# Mutating a minibinder against a DUF86 protein

The starting design was a 70-residue minibinder that laid its strands and loops against helices of a DUF86 domain-containing protein from Bacteroidales. Every structure and outcome described here was computed, not measured.

Target sequence: MTLRILDLLTQIEESCCIIQQRTSGINTYQDFLLSPDGMFILDGVCMKLIFIGESVKNIDKITNHTLLINYPEVPWKDLMGLRDIIVHQYHRIDAEAIFDTLQNDIPNLLATISEIKLILSSQY

Starting binder: RRVTERDVERGEEIFAERFEEWLEEEGLDEEDFGDGYDFLNPVAPTEIDFLFVAEDSNPLQLHLTLDDLQ

The predicted pose of the binder on its target:
Amino acid sequence: MTLRILDLLTQIEESCCIIQQRTSGINTYQDFLLSPDGMFILDGVCMKLIFIGESVKNIDKITNHTLLINYPEVPWKDLMGLRDIIVHQYHRIDAEAIFDTLQNDIPNLLATISEIKLILSSQY
Amino acid sequence: RRVTERDVERGEEIFAERFEEWLEEEGLDEEDFGDGYDFLNPVAPTEIDFLFVAEDSNPLQLHLTLDDLQ
Repeated sequence: MTLRILDLLTQIEESCCIIQQRTSGINTYQDFLLSPDGMFILDGVCMKLIFIGESVKNIDKITNHTLLINYPEVPWKDLMGLRDIIVHQYHRIDAEAIFDTLQNDIPNLLATISEIKLILSSQY
Repeated sequence: RRVTERDVERGEEIFAERFEEWLEEEGLDEEDFGDGYDFLNPVAPTEIDFLFVAEDSNPLQLHLTLDDLQ
């Protein structure tokens, strides 16, 4: 139980770090679209966002909805919906929406995940 | 350097081993998924990623850099 949660948290943390490293040169959403390399970065970011959303769903389920509610600064429900948005879009990926998620949500998610990991690790 | 076709093949081998380990960790058989999963394998110039997601299981991801593929 706790080890599965810590494993998911670690992977979310790593995914956030990779996203930030790979997007350090992405200053506007158009940078995703200007070159093949930008499009590759967008694809990888989308995959990691899908992973994050599904992992957040599983952490919430495993904890019987009692853990994430304590950290209301993160839009958990929006993050949980990322797979549906990204995988089931009828059109091209909305690079502006992805960029906004990276700017508005990833830094706070990373900080919060790191805090949760520390708290859970100290209890065991 | 950039990811080659051989690097992709090596990445697929690494993922296959990780997938078998992950099945055991989750207590699952491949038959448990049927058609109810998503698999993504984006390949970038210097990295390869794998993602497997299914209902009622933890997602599995694997991120491989050029160093991991050597």

In the middle of the interface, binder Leu40, Pro42 and Leu51 rested on target Met47, while binder Leu51, Pro59 and Gln61 met target Phe51. Around them, acidic binder residues formed salt bridges with target Arg4, Arg22, Lys48, Lys61 and Arg83. Each variant was made from the best binder so far, called the incumbent, and compared with it.

## 1. P59S

P59S gave a poorer predicted binder. The loop proline had nestled against target Phe51, Glu54 and Ser55, and with serine the complex could not be modelled confidently. The ring probably supplied both stiffness and a close fit.

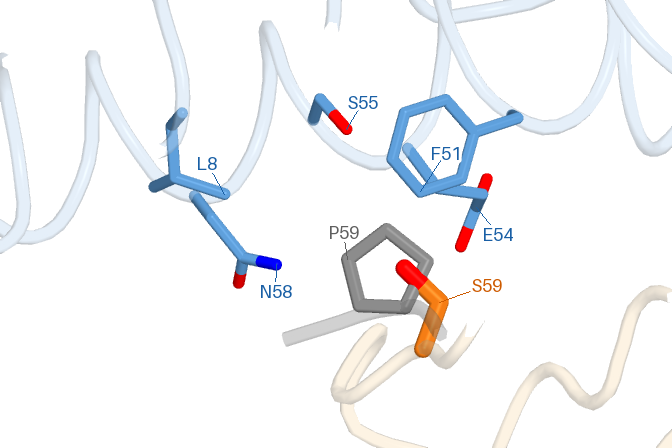
P59S beside target Phe51, Glu54 and Ser55, with the old side chain gray, the new one orange and target residues blue. Dashes in these pictures mark polar contacts in a single prediction; the text counts only contacts that most of the models share.

## 2. P42W

With P42W, the design was a far better predicted binder and became the incumbent. Proline, on the first strand, had touched only target Met47. Tryptophan spread across target Arg22, Phe40, Asp43 and Gly44 and hydrogen-bonded to the Phe40 backbone. Glycine leaves room on a helix surface, which the broad indole ring plausibly filled.

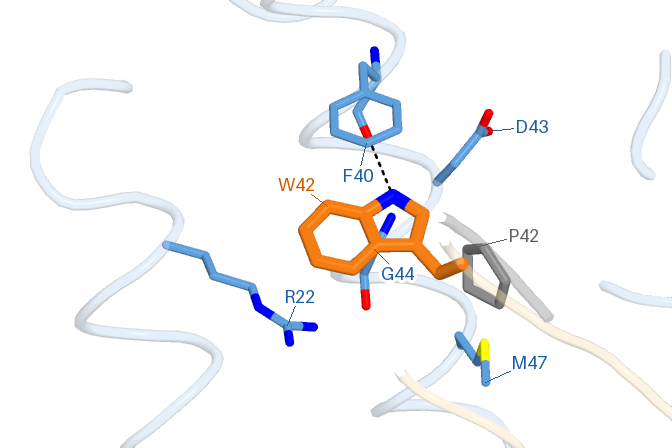
P42W with target Arg22, Phe40, Asp43, Gly44 and Met47.

## 3. W42K and P45F

Combining W42K with P45F produced a much poorer predicted binder. No reliable pose emerged. Lysine replaced the indole with a positive charge near target Arg22, while phenylalanine displaced a loop proline that had grazed target Phe40. Either could have been responsible.

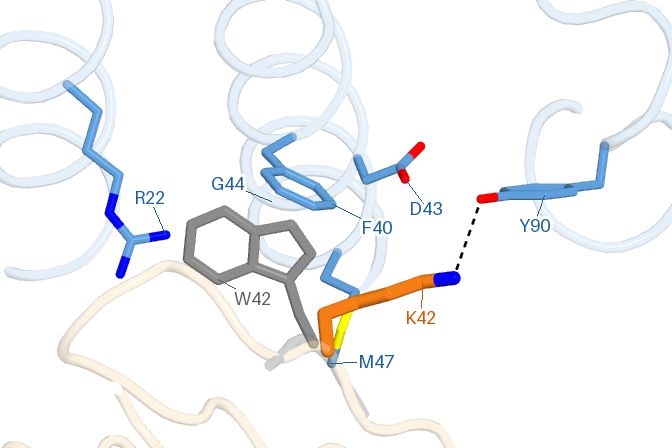
W42K with target Arg22, Phe40, Asp43 and Tyr90.

## 4. E55P

The E55P variant was a poorer predicted binder. Old and new loop residues alike only brushed target Arg83, but binder Gln61 lost its hydrogen bond to target Ser15. Proline may have constrained the loop enough to shift the following strand.

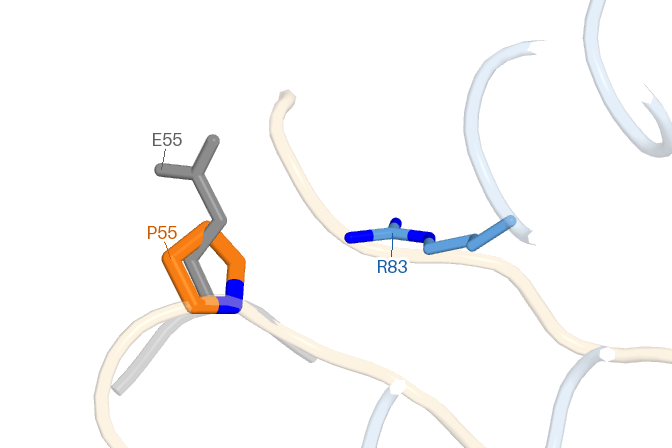
E55P near target Arg83.

## 5. P45M

P45M made the design a far poorer predicted binder. Although the proline had made only glancing contact with target Phe40, the methionine variant had no dependable placement. This suggests that the proline mattered mainly for shaping the loop between the first two strands.

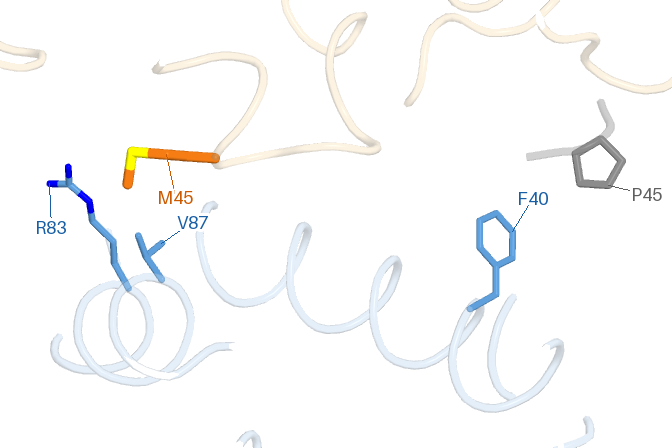
P45M overlaid on the incumbent's pose, with target Phe40, Arg83 and Val87.

## 6. E5R

E5R yielded a comparable predicted binder and was not kept. Neither side chain, on the binder's first helix, made lasting contact with the target, which probably explains why reversing the charge mattered so little.

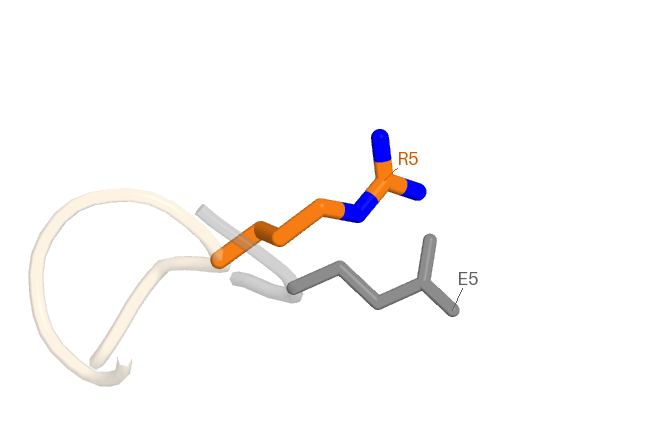
E5R, with no target residue near enough to draw.

## 7. E55V and Q61N

A far poorer predicted binder resulted from E55V with Q61N. Its position on the target was uncertain. Binder Gln61, on the third strand, had hydrogen-bonded to target Ser15 and Lys48, and the shorter asparagine may not have reached them. Valine in the loop near target Arg83 could also have contributed.

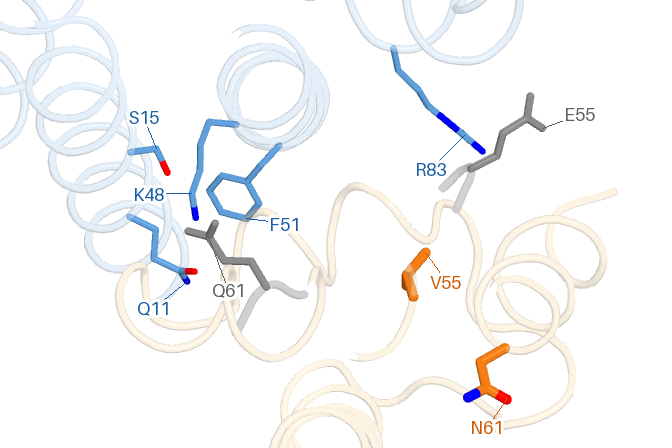
Q61N and E55V overlaid on the incumbent's pose, with target Ser15, Lys48, Phe51 and Arg83.

## 8. Q61L

Q61L left the design a poorer predicted binder. Leucine still lay against target Phe51, but its nonpolar side chain could not reproduce glutamine's hydrogen bonds to target Ser15 and Lys48. Packing alone appeared insufficient here.

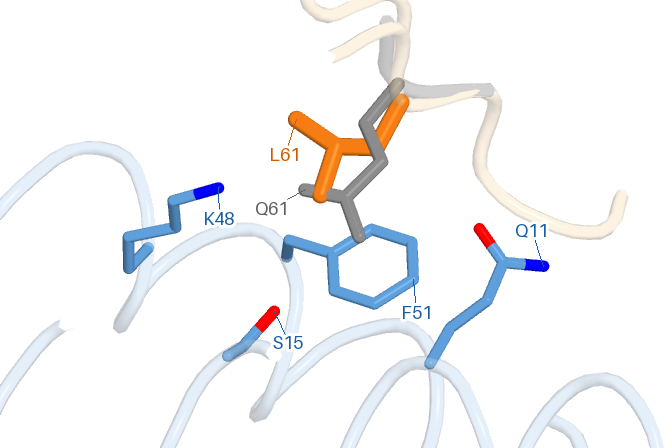
Q61L among target Gln11, Ser15, Lys48 and Phe51.

## 9. W42Y and L51M

Together, W42Y and L51M gave a much poorer predicted binder. Tyrosine retained tryptophan's partners, including the hydrogen bond to the target Phe40 backbone. Methionine, on the second strand, met target Met47, Ile50 and Phe51 as leucine had. The contacts do not explain the decline.

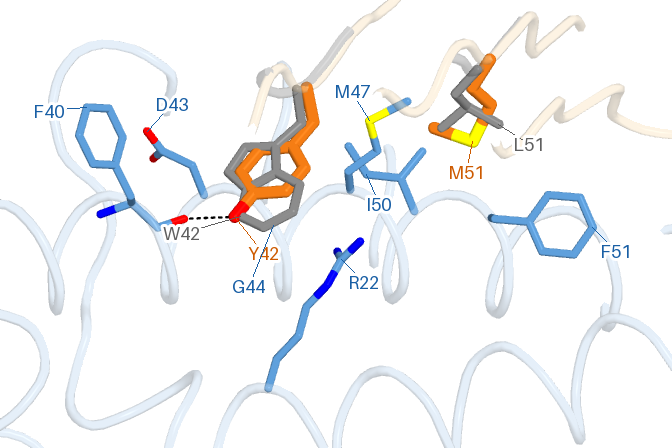
W42Y and L51M with target Arg22, Phe40, Met47, Ile50 and Phe51.

## 10. W42F and L64F

The variant carrying W42F and L64F was a far poorer predicted binder. Phenylalanine covered the same target residues as tryptophan but had no donor for the hydrogen bond to target Phe40. That loss may have contributed, although the tyrosine variant had kept the bond and also fared badly. Binder position 64 stayed clear of the target, but an effect on the fold cannot be excluded.

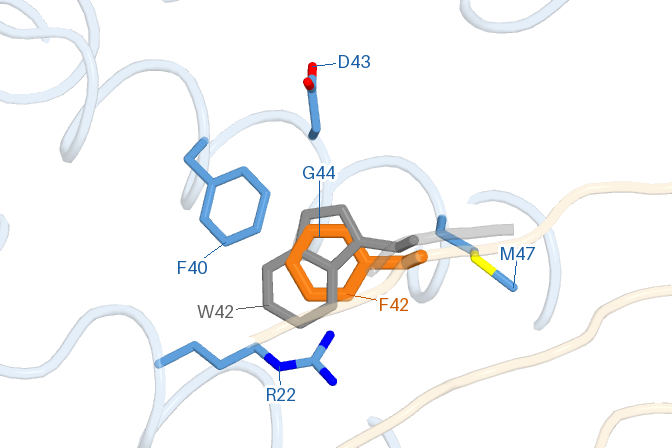
W42F against target Arg22, Phe40, Asp43 and Gly44.

## 11. D49Q

D49Q produced a much poorer predicted binder. The aspartate, on the second strand, had formed salt bridges with target Arg22 and Lys48. Glutamine still touched target Met47 but offered only a hydrogen bond to Arg22 in their place. This basic patch seemed to need a negative charge.

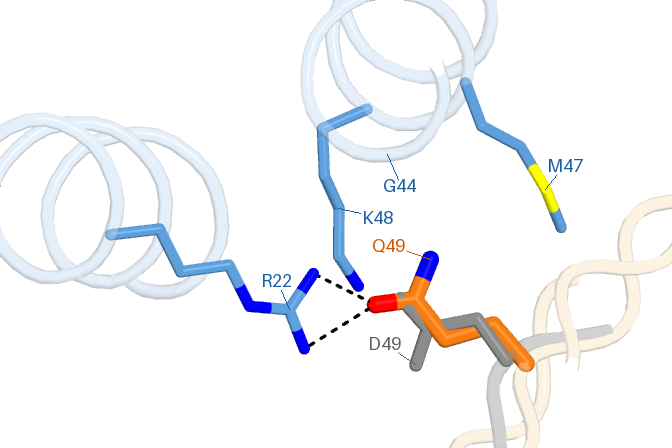
D49Q beside target Arg22, Met47 and Lys48.

## 12. D38Y and P59F

Pairing D38Y with P59F made a poorer predicted binder. Tyrosine, on the first strand, leaned on target Val87 but gave up aspartate's salt bridge to target Arg83. Phenylalanine kept proline's partners and added target Leu8 and Asn58, while binder Gln61 lost its bond to target Ser15. The added packing apparently did not repay the lost polar contacts or loop stiffness.

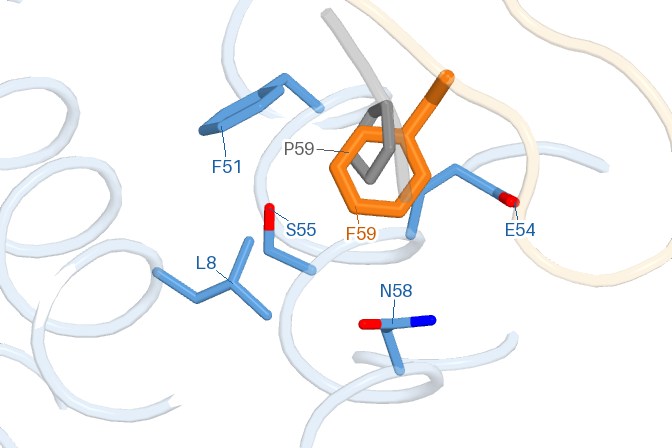
P59F with target Leu8, Phe51, Glu54, Ser55 and Asn58.

## 13. L51H

After L51H, the design was a far poorer predicted binder. Histidine stayed against target Met47 and Phe51 but no longer reached Ile50, and binder Asp49 and Val53 lost their packing against target Met47 and Arg83, respectively. A polar ring was probably a bad match for this hydrophobic centre.

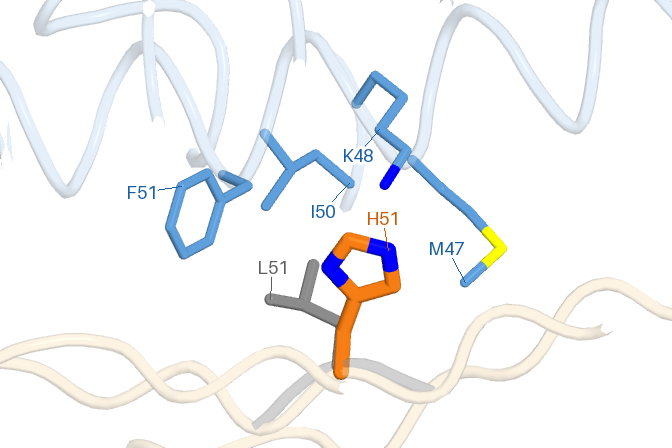
L51H facing target Met47, Lys48, Ile50 and Phe51.

## 14. W42Y and Q61F

W42Y plus Q61F gave a much poorer predicted binder. No trustworthy arrangement of the complex was found. Phenylalanine removed the amide that had bonded to target Ser15 and Lys48, and tyrosine offered a smaller ring to the patch around target Phe40. Their effects could not be separated.

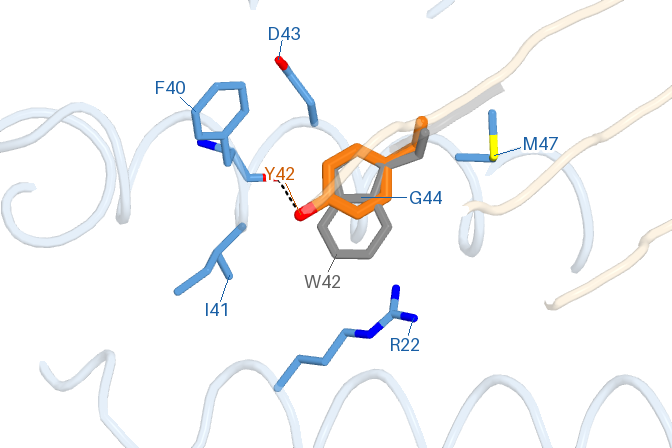
W42Y with target Arg22, Phe40, Ile41, Asp43 and Gly44.

## 15. L51V and N58I

L51V with N58I gave a far better predicted binder, which became the incumbent. The binder's loop asparagine had touched only target Leu8, whereas isoleucine also reached target Arg4 and Asn58, plausibly offering them more nonpolar surface. Valine kept target Met47 and Phe51 but lost Ile50, as histidine had, suggesting that hydrophobic character mattered more than that contact. Nearby, binder Trp42 gained packing against target Met47, and binder Asp49 against target Lys48. Neither mutation was tested alone.

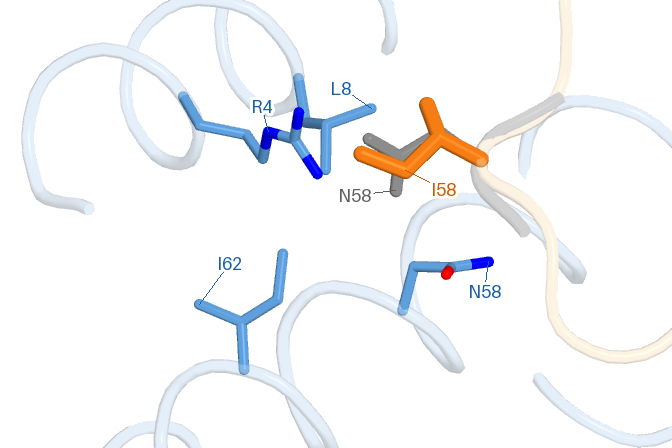
N58I with target Arg4, Leu8, Asn58 and Ile62.

## 16. T46D and V51L

T46D combined with V51L was a poorer predicted binder. Leucine regained target Ile50, but binder Trp42 and Asp49 lost their new packing against target Met47 and Lys48. The smaller valine may have let those neighbours settle closer. However, T46D could have altered its loop even without a steady target contact.

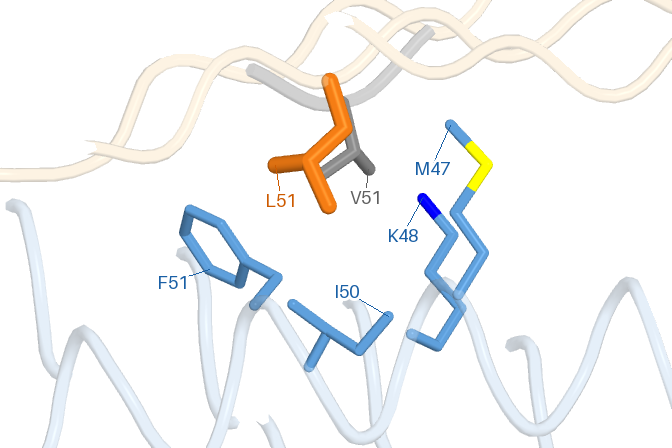
V51L against target Met47, Lys48, Ile50 and Phe51.

## The final design

The best design carried P42W, L51V and N58I. It had a confidently modelled interface and was a far better predicted binder than the start.

Final binder: RRVTERDVERGEEIFAERFEEWLEEEGLDEEDFGDGYDFLNWVAPTEIDFVFVAEDSIPLQLHLTLDDLQ

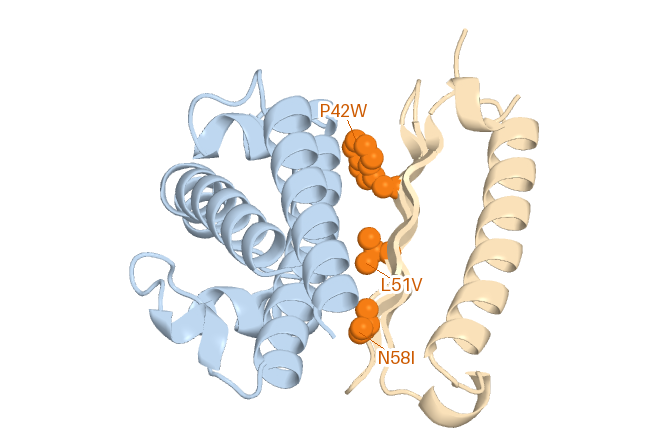
The final complex, with the target pale blue, the binder pale orange and the side chains changed by P42W, L51V and N58I as orange spheres.

## What this target wants

The predictions favor tryptophan at binder position 42, covering target Phe40 and Gly44 and donating a hydrogen bond to the backbone. They also favor valine at binder position 51, against target Met47 and Phe51, together with isoleucine at 58, against target Leu8.

Among polar contacts, they favor binder Asp49 between target Arg22 and Lys48, and binder Gln61 within reach of target Gln11, Ser15 and Lys48. Binder Asp38, opposite target Arg83, is probably worth keeping too, though it was never changed alone.

The models argue against replacing binder Pro45 or Pro59, adding proline at 55, putting a polar ring at 51, or trading salt bridges and hydrogen bonds for extra bulk.